Interviewer: The target is a eukaryotic NIF system FeS cluster assembly NifU N-terminal domain-containing protein.

Target sequence: MKLQIKVDENGKIIDAKFKTFGCGSAIASSSLASEWIKGKTTEYASKVRNDEIAKELCLPPVKLHCSMLAQDAIQAALKDYKKKQKKLNG

Starting antibody Fv, numbered sequentially along each chain: VH: QVQLQQPGTELVNPGASLKMSCKTSGYTFEFYAIHWVKQTPGQGLEWIGAIVHLLDNTSYSQKFKGKATLTTDTSSSTAYMQLSSLTSEDSAVYYCARALISAFDYWGQGTSVTVSS VL: QIVLTQSPSSLAVSVGEKVTLSCKSSQSLVGPNSENRYLAWYQQKSGRSPKLLLHWTDVRSSGVPDRFTGSGSGTDFTLTISSVKAEDLAVYYCQQSFSRYLTFGGGTKLEIK

The predicted pose of the binder on its target:
Amino acid sequence: MKLQIKVDENGKIIDAKFKTFGCGSAIASSSLASEWIKGKTTEYASKVRNDEIAKELCLPPVKLHCSMLAQDAIQAALKDYKKKQKKLNG
Amino acid sequence: QVQLQQPGTELVNPGASLKMSCKTSGYTFEFYAIHWVKQTPGQGLEWIGAIVHLLDNTSYSQKFKGKATLTTDTSSSTAYMQLSSLTSEDSAVYYCARALISAFDYWGQGTSVTVSS
Amino acid sequence: QIVLTQSPSSLAVSVGEKVTLSCKSSQSLVGPNSENRYLAWYQQKSGRSPKLLLHWTDVRSSGVPDRFTGSGSGTDFTLTISSVKAEDLAVYYCQQSFSRYLTFGGGTKLEIK
Repeated sequence: MKLQIKVDENGKIIDAKFKTFGCGSAIASSSLASEWIKGKTTEYASKVRNDEIAKELCLPPVKLHCSMLAQDAIQAALKDYKKKQKKLNG
Repeated sequence: QVQLQQPGTELVNPGASLKMSCKTSGYTFEFYAIHWVKQTPGQGLEWIGAIVHLLDNTSYSQKFKGKATLTTDTSSSTAYMQLSSLTSEDSAVYYCARALISAFDYWGQGTSVTVSS
Repeated sequence: QIVLTQSPSSLAVSVGEKVTLSCKSSQSLVGPNSENRYLAWYQQKSGRSPKLLLHWTDVRSSGVPDRFTGSGSGTDFTLTISSVKAEDLAVYYCQQSFSRYLTFGGGTKLEIK
């Protein structure tokens, strides 16, 4: 599961796209997460947690892993963005 | 622009069923849960349940299990709630709302249901 | 079921006054893996649907004036209006999303003298 984000000059996420392979719960978790972070700052997106995704999707316990993958993908994309920002400013 | 459109008023007989609509526009319907909320003067706001089309998942408040049934039609971007075995206790305003992380950022105008006694 | 108790049930204030509205939860609303506090506030004017003011306790929705602030953690939460305006006449509701079974407080009616 991989997330790509586009961020404008004000730190706002203007586009978000997941590449997801797997079950329907993984696809739903990634799709919901991308919609939630669009139009939000990177700081806001950093606070999104899997328990909120799982609650909104009514995921059973055996599917909670899918919401964690979505949370991890958000965190990885934000880390990559911060790394690219340091290079552009440095 | 995000909109949720509901019929304004429904008058129904006791014992009947009522299926009300929530037509959405301005966003990708299948990715958001649609929640339903009942409002009465004495009981305030009560959460009924939620439906997530993409997974065909529903969740209901215990109070509304067996009373409410949530469905969707993706081709028309419409959510539905059916209330069964109506009584005067079901007279209320019913809202549909879109959830954005733990909260309802857009609401329908509400459907005022009157069950004649 | 998580019970939210709002106080006062109603109050009347003059324009320009500071208002503090309380919401108390029967359980902690702090998320298991985060600092997020799963409480939202809504404003409902007569004849209208609710409008989201705040979520995660203190995050304002777009278009909500700075005079509306939220605070609190655990079980005790507060909505503050720093300088009330005439258009703030409404009922204010809190709502928890810690549980997948959502609940609302009973509301606080704010009147303008």

Every structure and effect here is predicted by a model, not measured.

What does VH A33R + VH L55K + VH L100I do?

Designer: The modelled interface deteriorates sharply, and the mutant has no reliable placement. In the starting design, VH Ala33 rests against target Glu56, VH Leu55 against Gly24, Ala28 and Leu57, and VH Leu100 against Trp36. Arginine may crowd the alanine's site, or lysine may suit its nonpolar neighbours poorly.

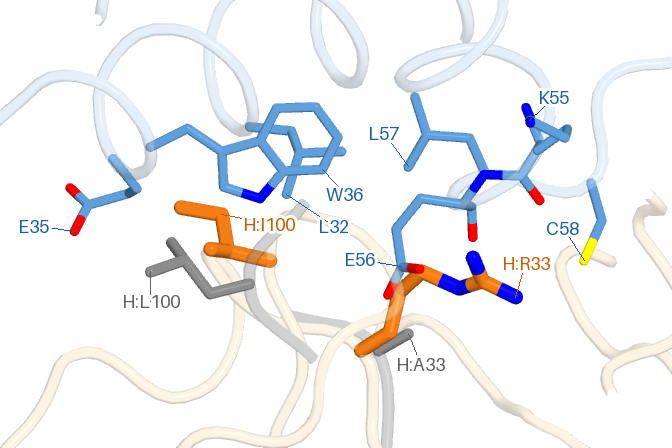
VH L100I and VH A33R are overlaid on the earlier pose near target Trp36 and Glu56, with old side chains gray, new ones orange and target residues blue. Only one of the repeated predictions is pictured each time, with dashes for its possible hydrogen bonds; the text follows the consensus of the predictions, so the two can differ.

Interviewer: And VH L54F + VL R100L?

Designer: It ranks worse. VH Phe54 meets target Gly24, where leucine meets Ala28. VL Leu100 keeps arginine's contact with target Lys55, but loses Cys58 and the hydrogen bond to the Leu59 backbone. A leucine side chain cannot donate that bond, which may contribute.

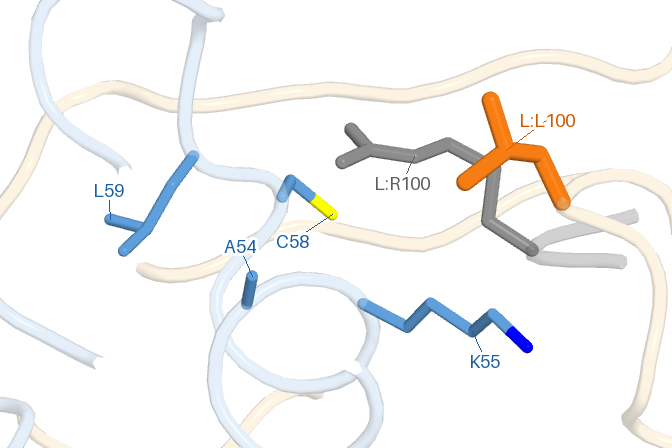
VL R100L is shown with target Lys55, Cys58 and Leu59.

Interviewer: What about VH S102D + VL P32L + VL S97H?

Designer: Computed binding goes down steeply, with no dependable pose. In the reference, VL Pro32 lies against target Asp51, the VL Ser97 backbone bonds to Lys55, and VH Ser102 has no consistent contact. Adding aspartate near an acidic surface could be costly, but the cause is unresolved.

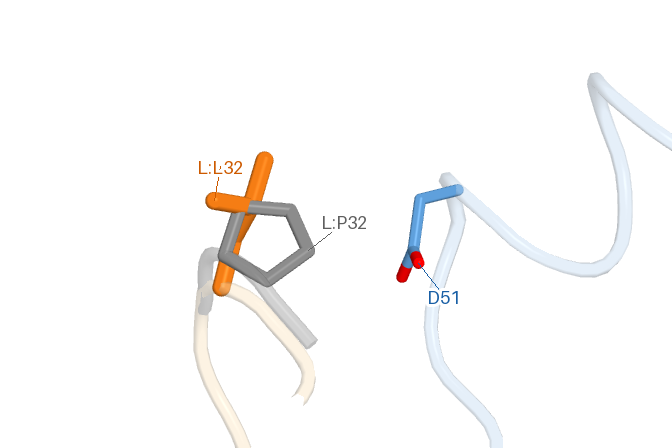
VL P32L is overlaid on the earlier pose beside target Asp51.

Interviewer: How does VH L100V + VL L102R fare?

Designer: It outperforms the reference in silico and takes its place. The smaller VH Val100 retains the contact with target Trp36. VL Arg102 grazes target Lys55 and Glu56, where leucine has no regular partner. Positive charge near Glu56 may help, although the replacements aren't separated.

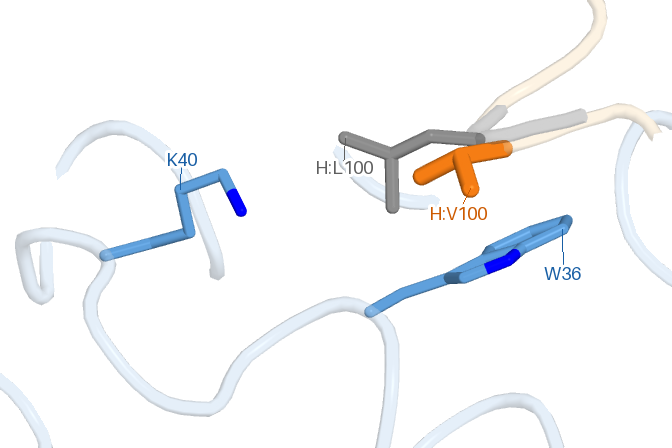
VH L100V is shown with target Trp36 and Lys40.

Interviewer: Next is VH S59F + VL Y38P + VL S97V.

Designer: That is predicted to impair binding severely. VL Pro38 gives up tyrosine's hydrogen bond to target Asp51 and its packing against Asp51 and Glu52, a plausible cause. VL Val97 preserves the backbone bond to target Lys55, and VH Phe59 makes fuller contact with Cys58, but VL Arg100 loses its bond to Leu59.

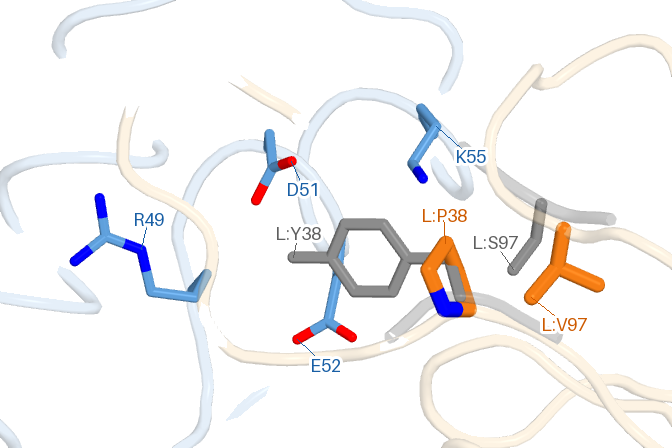
VL Y38P and VL S97V are shown with target Asp51, Glu52 and Lys55.

Interviewer: And VH A33Y + VL Y38K?

Designer: It ranks far worse, and the model cannot settle on a pose. Lysine at VL 38 might seem suited to target Asp51 and Glu52, but it removes the ring that covers them. VH Ala33 also grows again beside target Glu56, so crowding is another possibility.

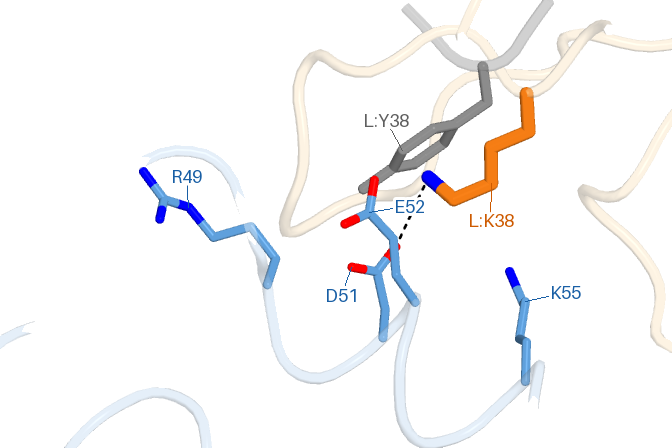
VL Y38K is overlaid on the earlier pose near target Asp51 and Glu52.

Interviewer: What happens with VH Y32N + VL P32S + VL S99G?

Designer: Computed binding is about level, so the reference stays. VH Asn32 trades tyrosine's packing against target Leu32 and Glu35 for a hydrogen bond to Glu35, which VH Thr28 now bonds too. The VL replacements alter only marginal contacts directly, though VL Arg100 loses its target partners. Gains and losses may cancel.

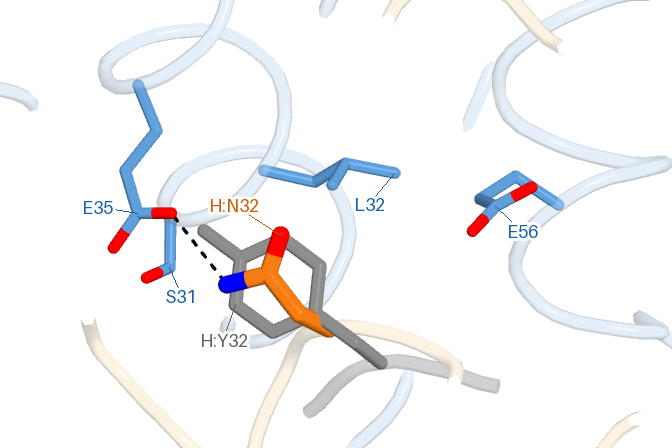
VH Y32N is shown with target Leu32 and Glu35.

Interviewer: How about VH Y32F + VH A99R + VL W56Y?

Designer: The mutant underperforms heavily in silico. VH Arg99 gains a salt bridge with target Glu56, but VH Phe32 loses Leu32. VL Trp56 covers target Tyr44, Lys47, Val48 and Glu52 and hydrogen-bonds to Glu52, whereas tyrosine only skims Tyr44 and Glu52. Losing the broad indole ring probably matters.

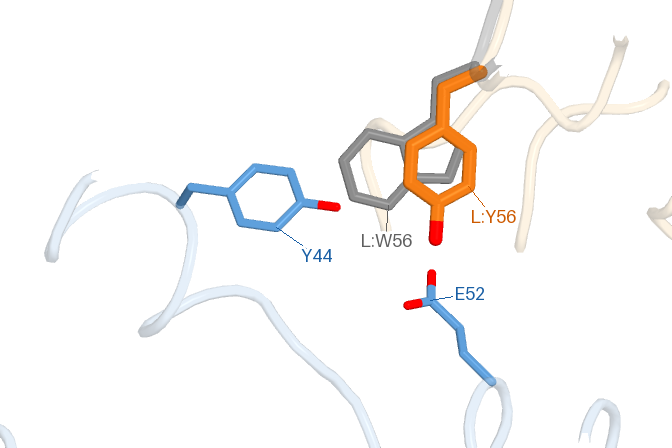
VL W56Y is shown near target Tyr44 and Glu52, with the old binder overlaid on the new pose.

Interviewer: What of VH F31Y + VH A99G + VL V59Y?

Designer: The modelled interface improves, making this the reference. VL Tyr59 keeps valine's contact with target Tyr44 and reaches Lys40, so a larger side chain may be useful here. VH Tyr31 keeps target Ser31 but drops Ile27, while VH Gly99, like alanine, only brushes Trp36 and Glu56. No replacement can be credited alone.

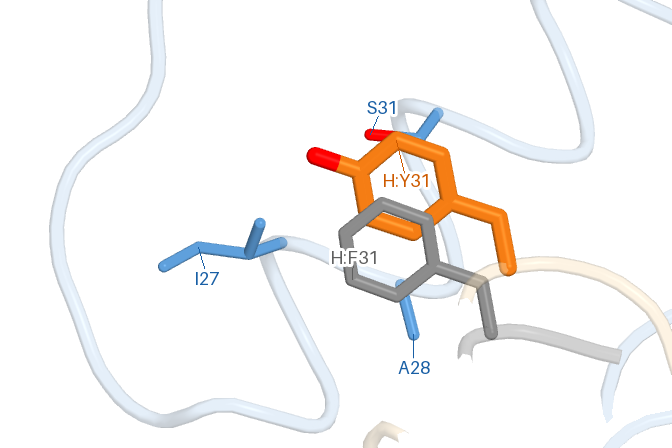
VH F31Y is shown with target Ile27, Ala28 and Ser31.

Interviewer: And VH I101P by itself?

Designer: It ranks better and is carried forward. Proline retains isoleucine's contacts with target Trp36 and Tyr44 but gives up Val48 and Glu52. VH Tyr32 gains contact with target Trp36 and a bond to the Glu35 backbone, while VH Val100 leaves Trp36 and VL His55 loses its bond to Tyr44. Proline restricts the backbone, so it may hold CDR-H3 in a favorable shape.

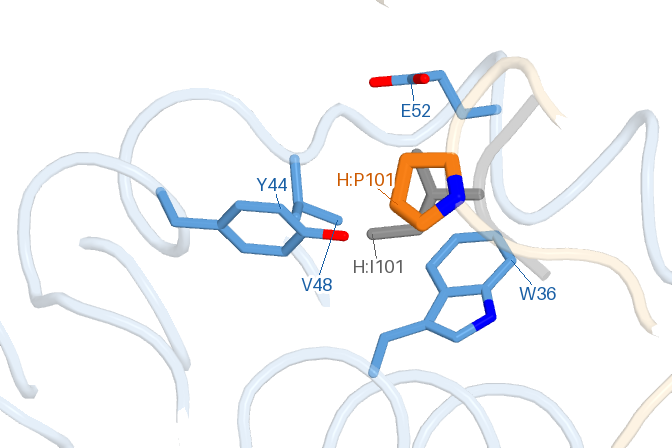
VH I101P is shown with target Trp36, Tyr44, Val48 and Glu52.

Interviewer: What does VH Y31S + VH S102T + VL Y101R give?

Designer: Computed binding goes up, and this becomes the reference. VH Ser31 gives up tyrosine's contact with target Glu35 but hydrogen-bonds to target Ser31. VH Thr102 sits against target Glu52, replacing serine's backbone bond. VL 101 has no lasting contact as either residue. VH Thr28 gains a hydrogen bond to target Glu35, and VL Tyr38 one to Glu52, so better polar pairing may explain the result.

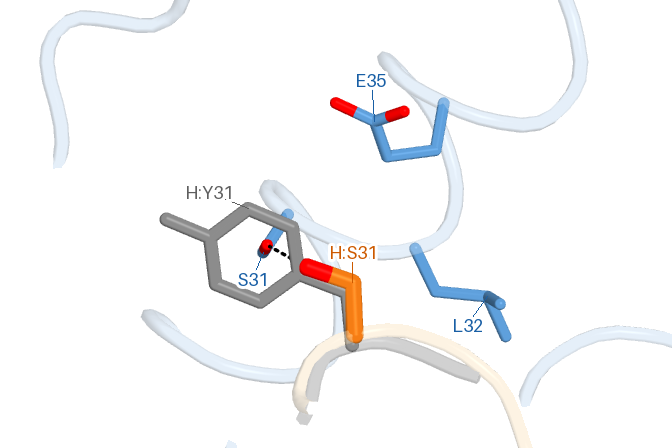
VH Y31S is shown with target Ser31, Leu32 and Glu35.

Interviewer: Then VH T102Y + VL Y59D?

Designer: The modelled interface deteriorates greatly. VH Tyr102 leaves target Glu52 for Trp36 and a hydrogen bond to Tyr44, while VH Thr28 and VH Tyr32 lose their bonds to Glu35. VL Asp59 still touches target Tyr44 but loses tyrosine's contact with Lys47. Added bulk in CDR-H3 or the missing VL ring could be responsible.

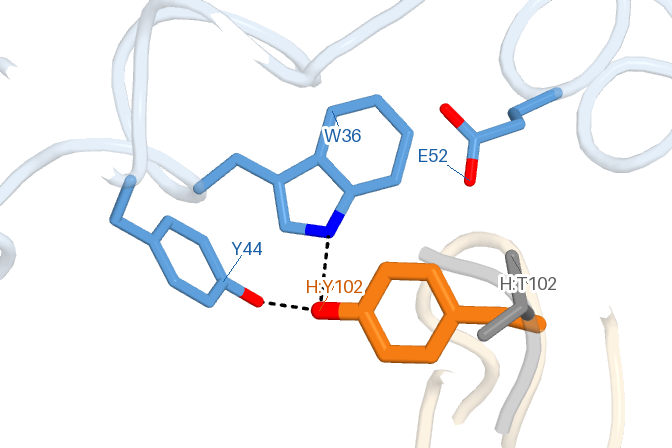
VH T102Y is shown with target Trp36, Tyr44 and Glu52.

Interviewer: And VL Y59D + VL R102Y?

Designer: This pair ranks much worse. VL Asp59 forms a salt bridge with target Lys47, at the expense of tyrosine's packing against Tyr44 and Lys47. In the current reference, VL Arg102 forms a salt bridge with target Glu56, which tyrosine merely grazes. Both losses may count, and both mutants with VL Asp59 fall well behind.

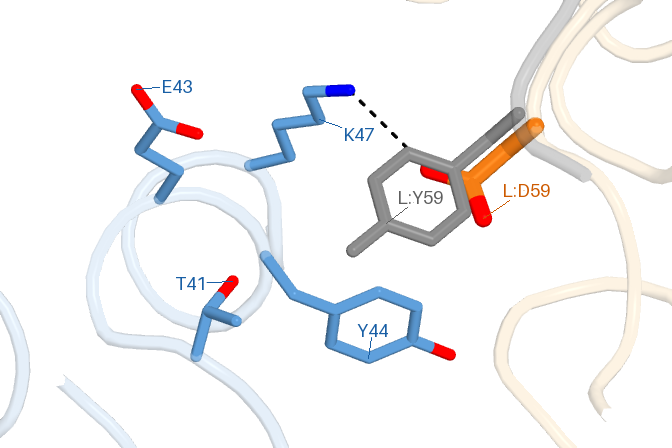
VL Y59D is shown with target Tyr44 and Lys47.

Interviewer: What about VH Y32R + VH L55F + VL Y38R?

Designer: It underperforms by a wide margin in silico. VH Arg32 forms a salt bridge with target Glu35, and VL Arg38 with Asp51 and Glu52. However, both tyrosines' packing disappears, and VL Arg38 lies near the like-charged target Lys55. VH Phe55 keeps target Ala28 but exchanges Gly24 and Leu57 for Ser25 and Leu59. Charge pairing apparently cannot offset the combined changes.

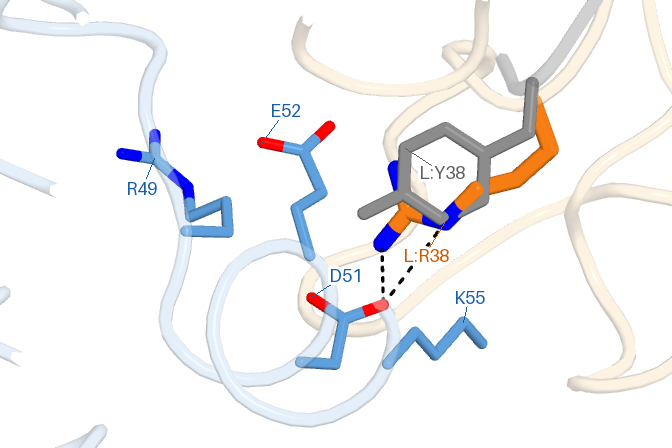
VL Y38R is shown with target Asp51, Glu52 and Lys55.

Interviewer: And VH L55T alone?

Designer: The modelled interface holds about steady, and the reference stays. Threonine keeps target Leu57 but loses Gly24 and Ala28, while VH Asn57 regains packing against Cys58. Leucine's extra reach seems dispensable.

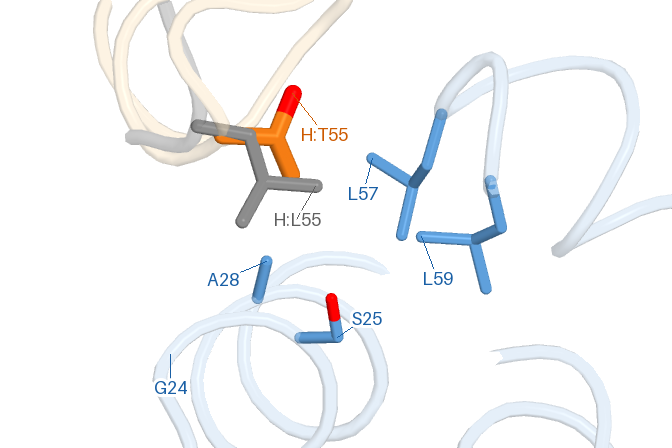
VH L55T is shown with target Gly24, Ala28 and Leu57.

Interviewer: Which design comes out best overall?

Designer: The one carrying VH F31S + VH A99G + VH L100V + VH I101P + VH S102T + VL V59Y + VL Y101R + VL L102R. It ranks far better than the start, with a confidently predicted interface.

Its sequence is: VH: QVQLQQPGTELVNPGASLKMSCKTSGYTFESYAIHWVKQTPGQGLEWIGAIVHLLDNTSYSQKFKGKATLTTDTSSSTAYMQLSSLTSEDSAVYYCARGVPTAFDYWGQGTSVTVSS VL: QIVLTQSPSSLAVSVGEKVTLSCKSSQSLVGPNSENRYLAWYQQKSGRSPKLLLHWTDYRSSGVPDRFTGSGSGTDFTLTISSVKAEDLAVYYCQQSFSRRRTFGGGTKLEIK

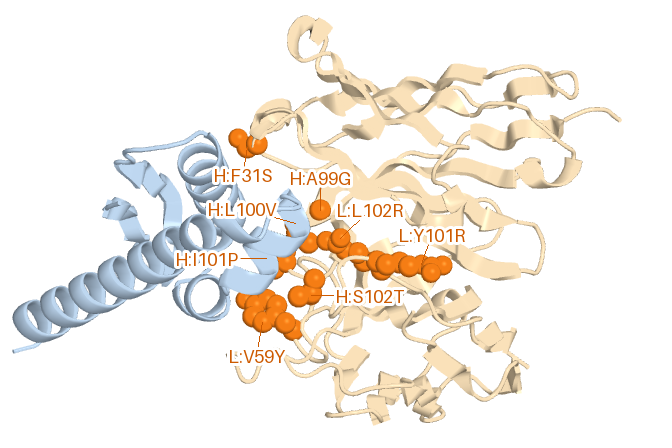
The final complex shows the target in pale blue and the binder in pale orange, with side chains changed from the start as orange spheres.

Interviewer: What does this target want from a binder?

Designer: The predictions favor aromatic side chains that combine packing with hydrogen bonds: VL Tyr38 at target Asp51 and Glu52, and VL Trp56 across Tyr44, Lys47, Val48 and Glu52. VL Tyr59 adds a ring against target Tyr44 and Lys47.

They also favor a compact CDR-H3, with VH Pro101 against target Trp36 and Tyr44, the only gain traced to a single replacement. Small polar residues suit the neighbouring helix, with VH Ser31 bonding to target Ser31 and VH Thr28 to Glu35. Arginine fits at VL 100, by the target Leu59 backbone, and at VL 102, by Glu56. VH 55 accepts leucine or threonine against target Leu57.

The predictions argue against bulk at VH 33, 99 and 102, and against trading the VL aromatics for charges, even when salt bridges form. Those warnings all come from combined replacements, so each position's share remains uncertain.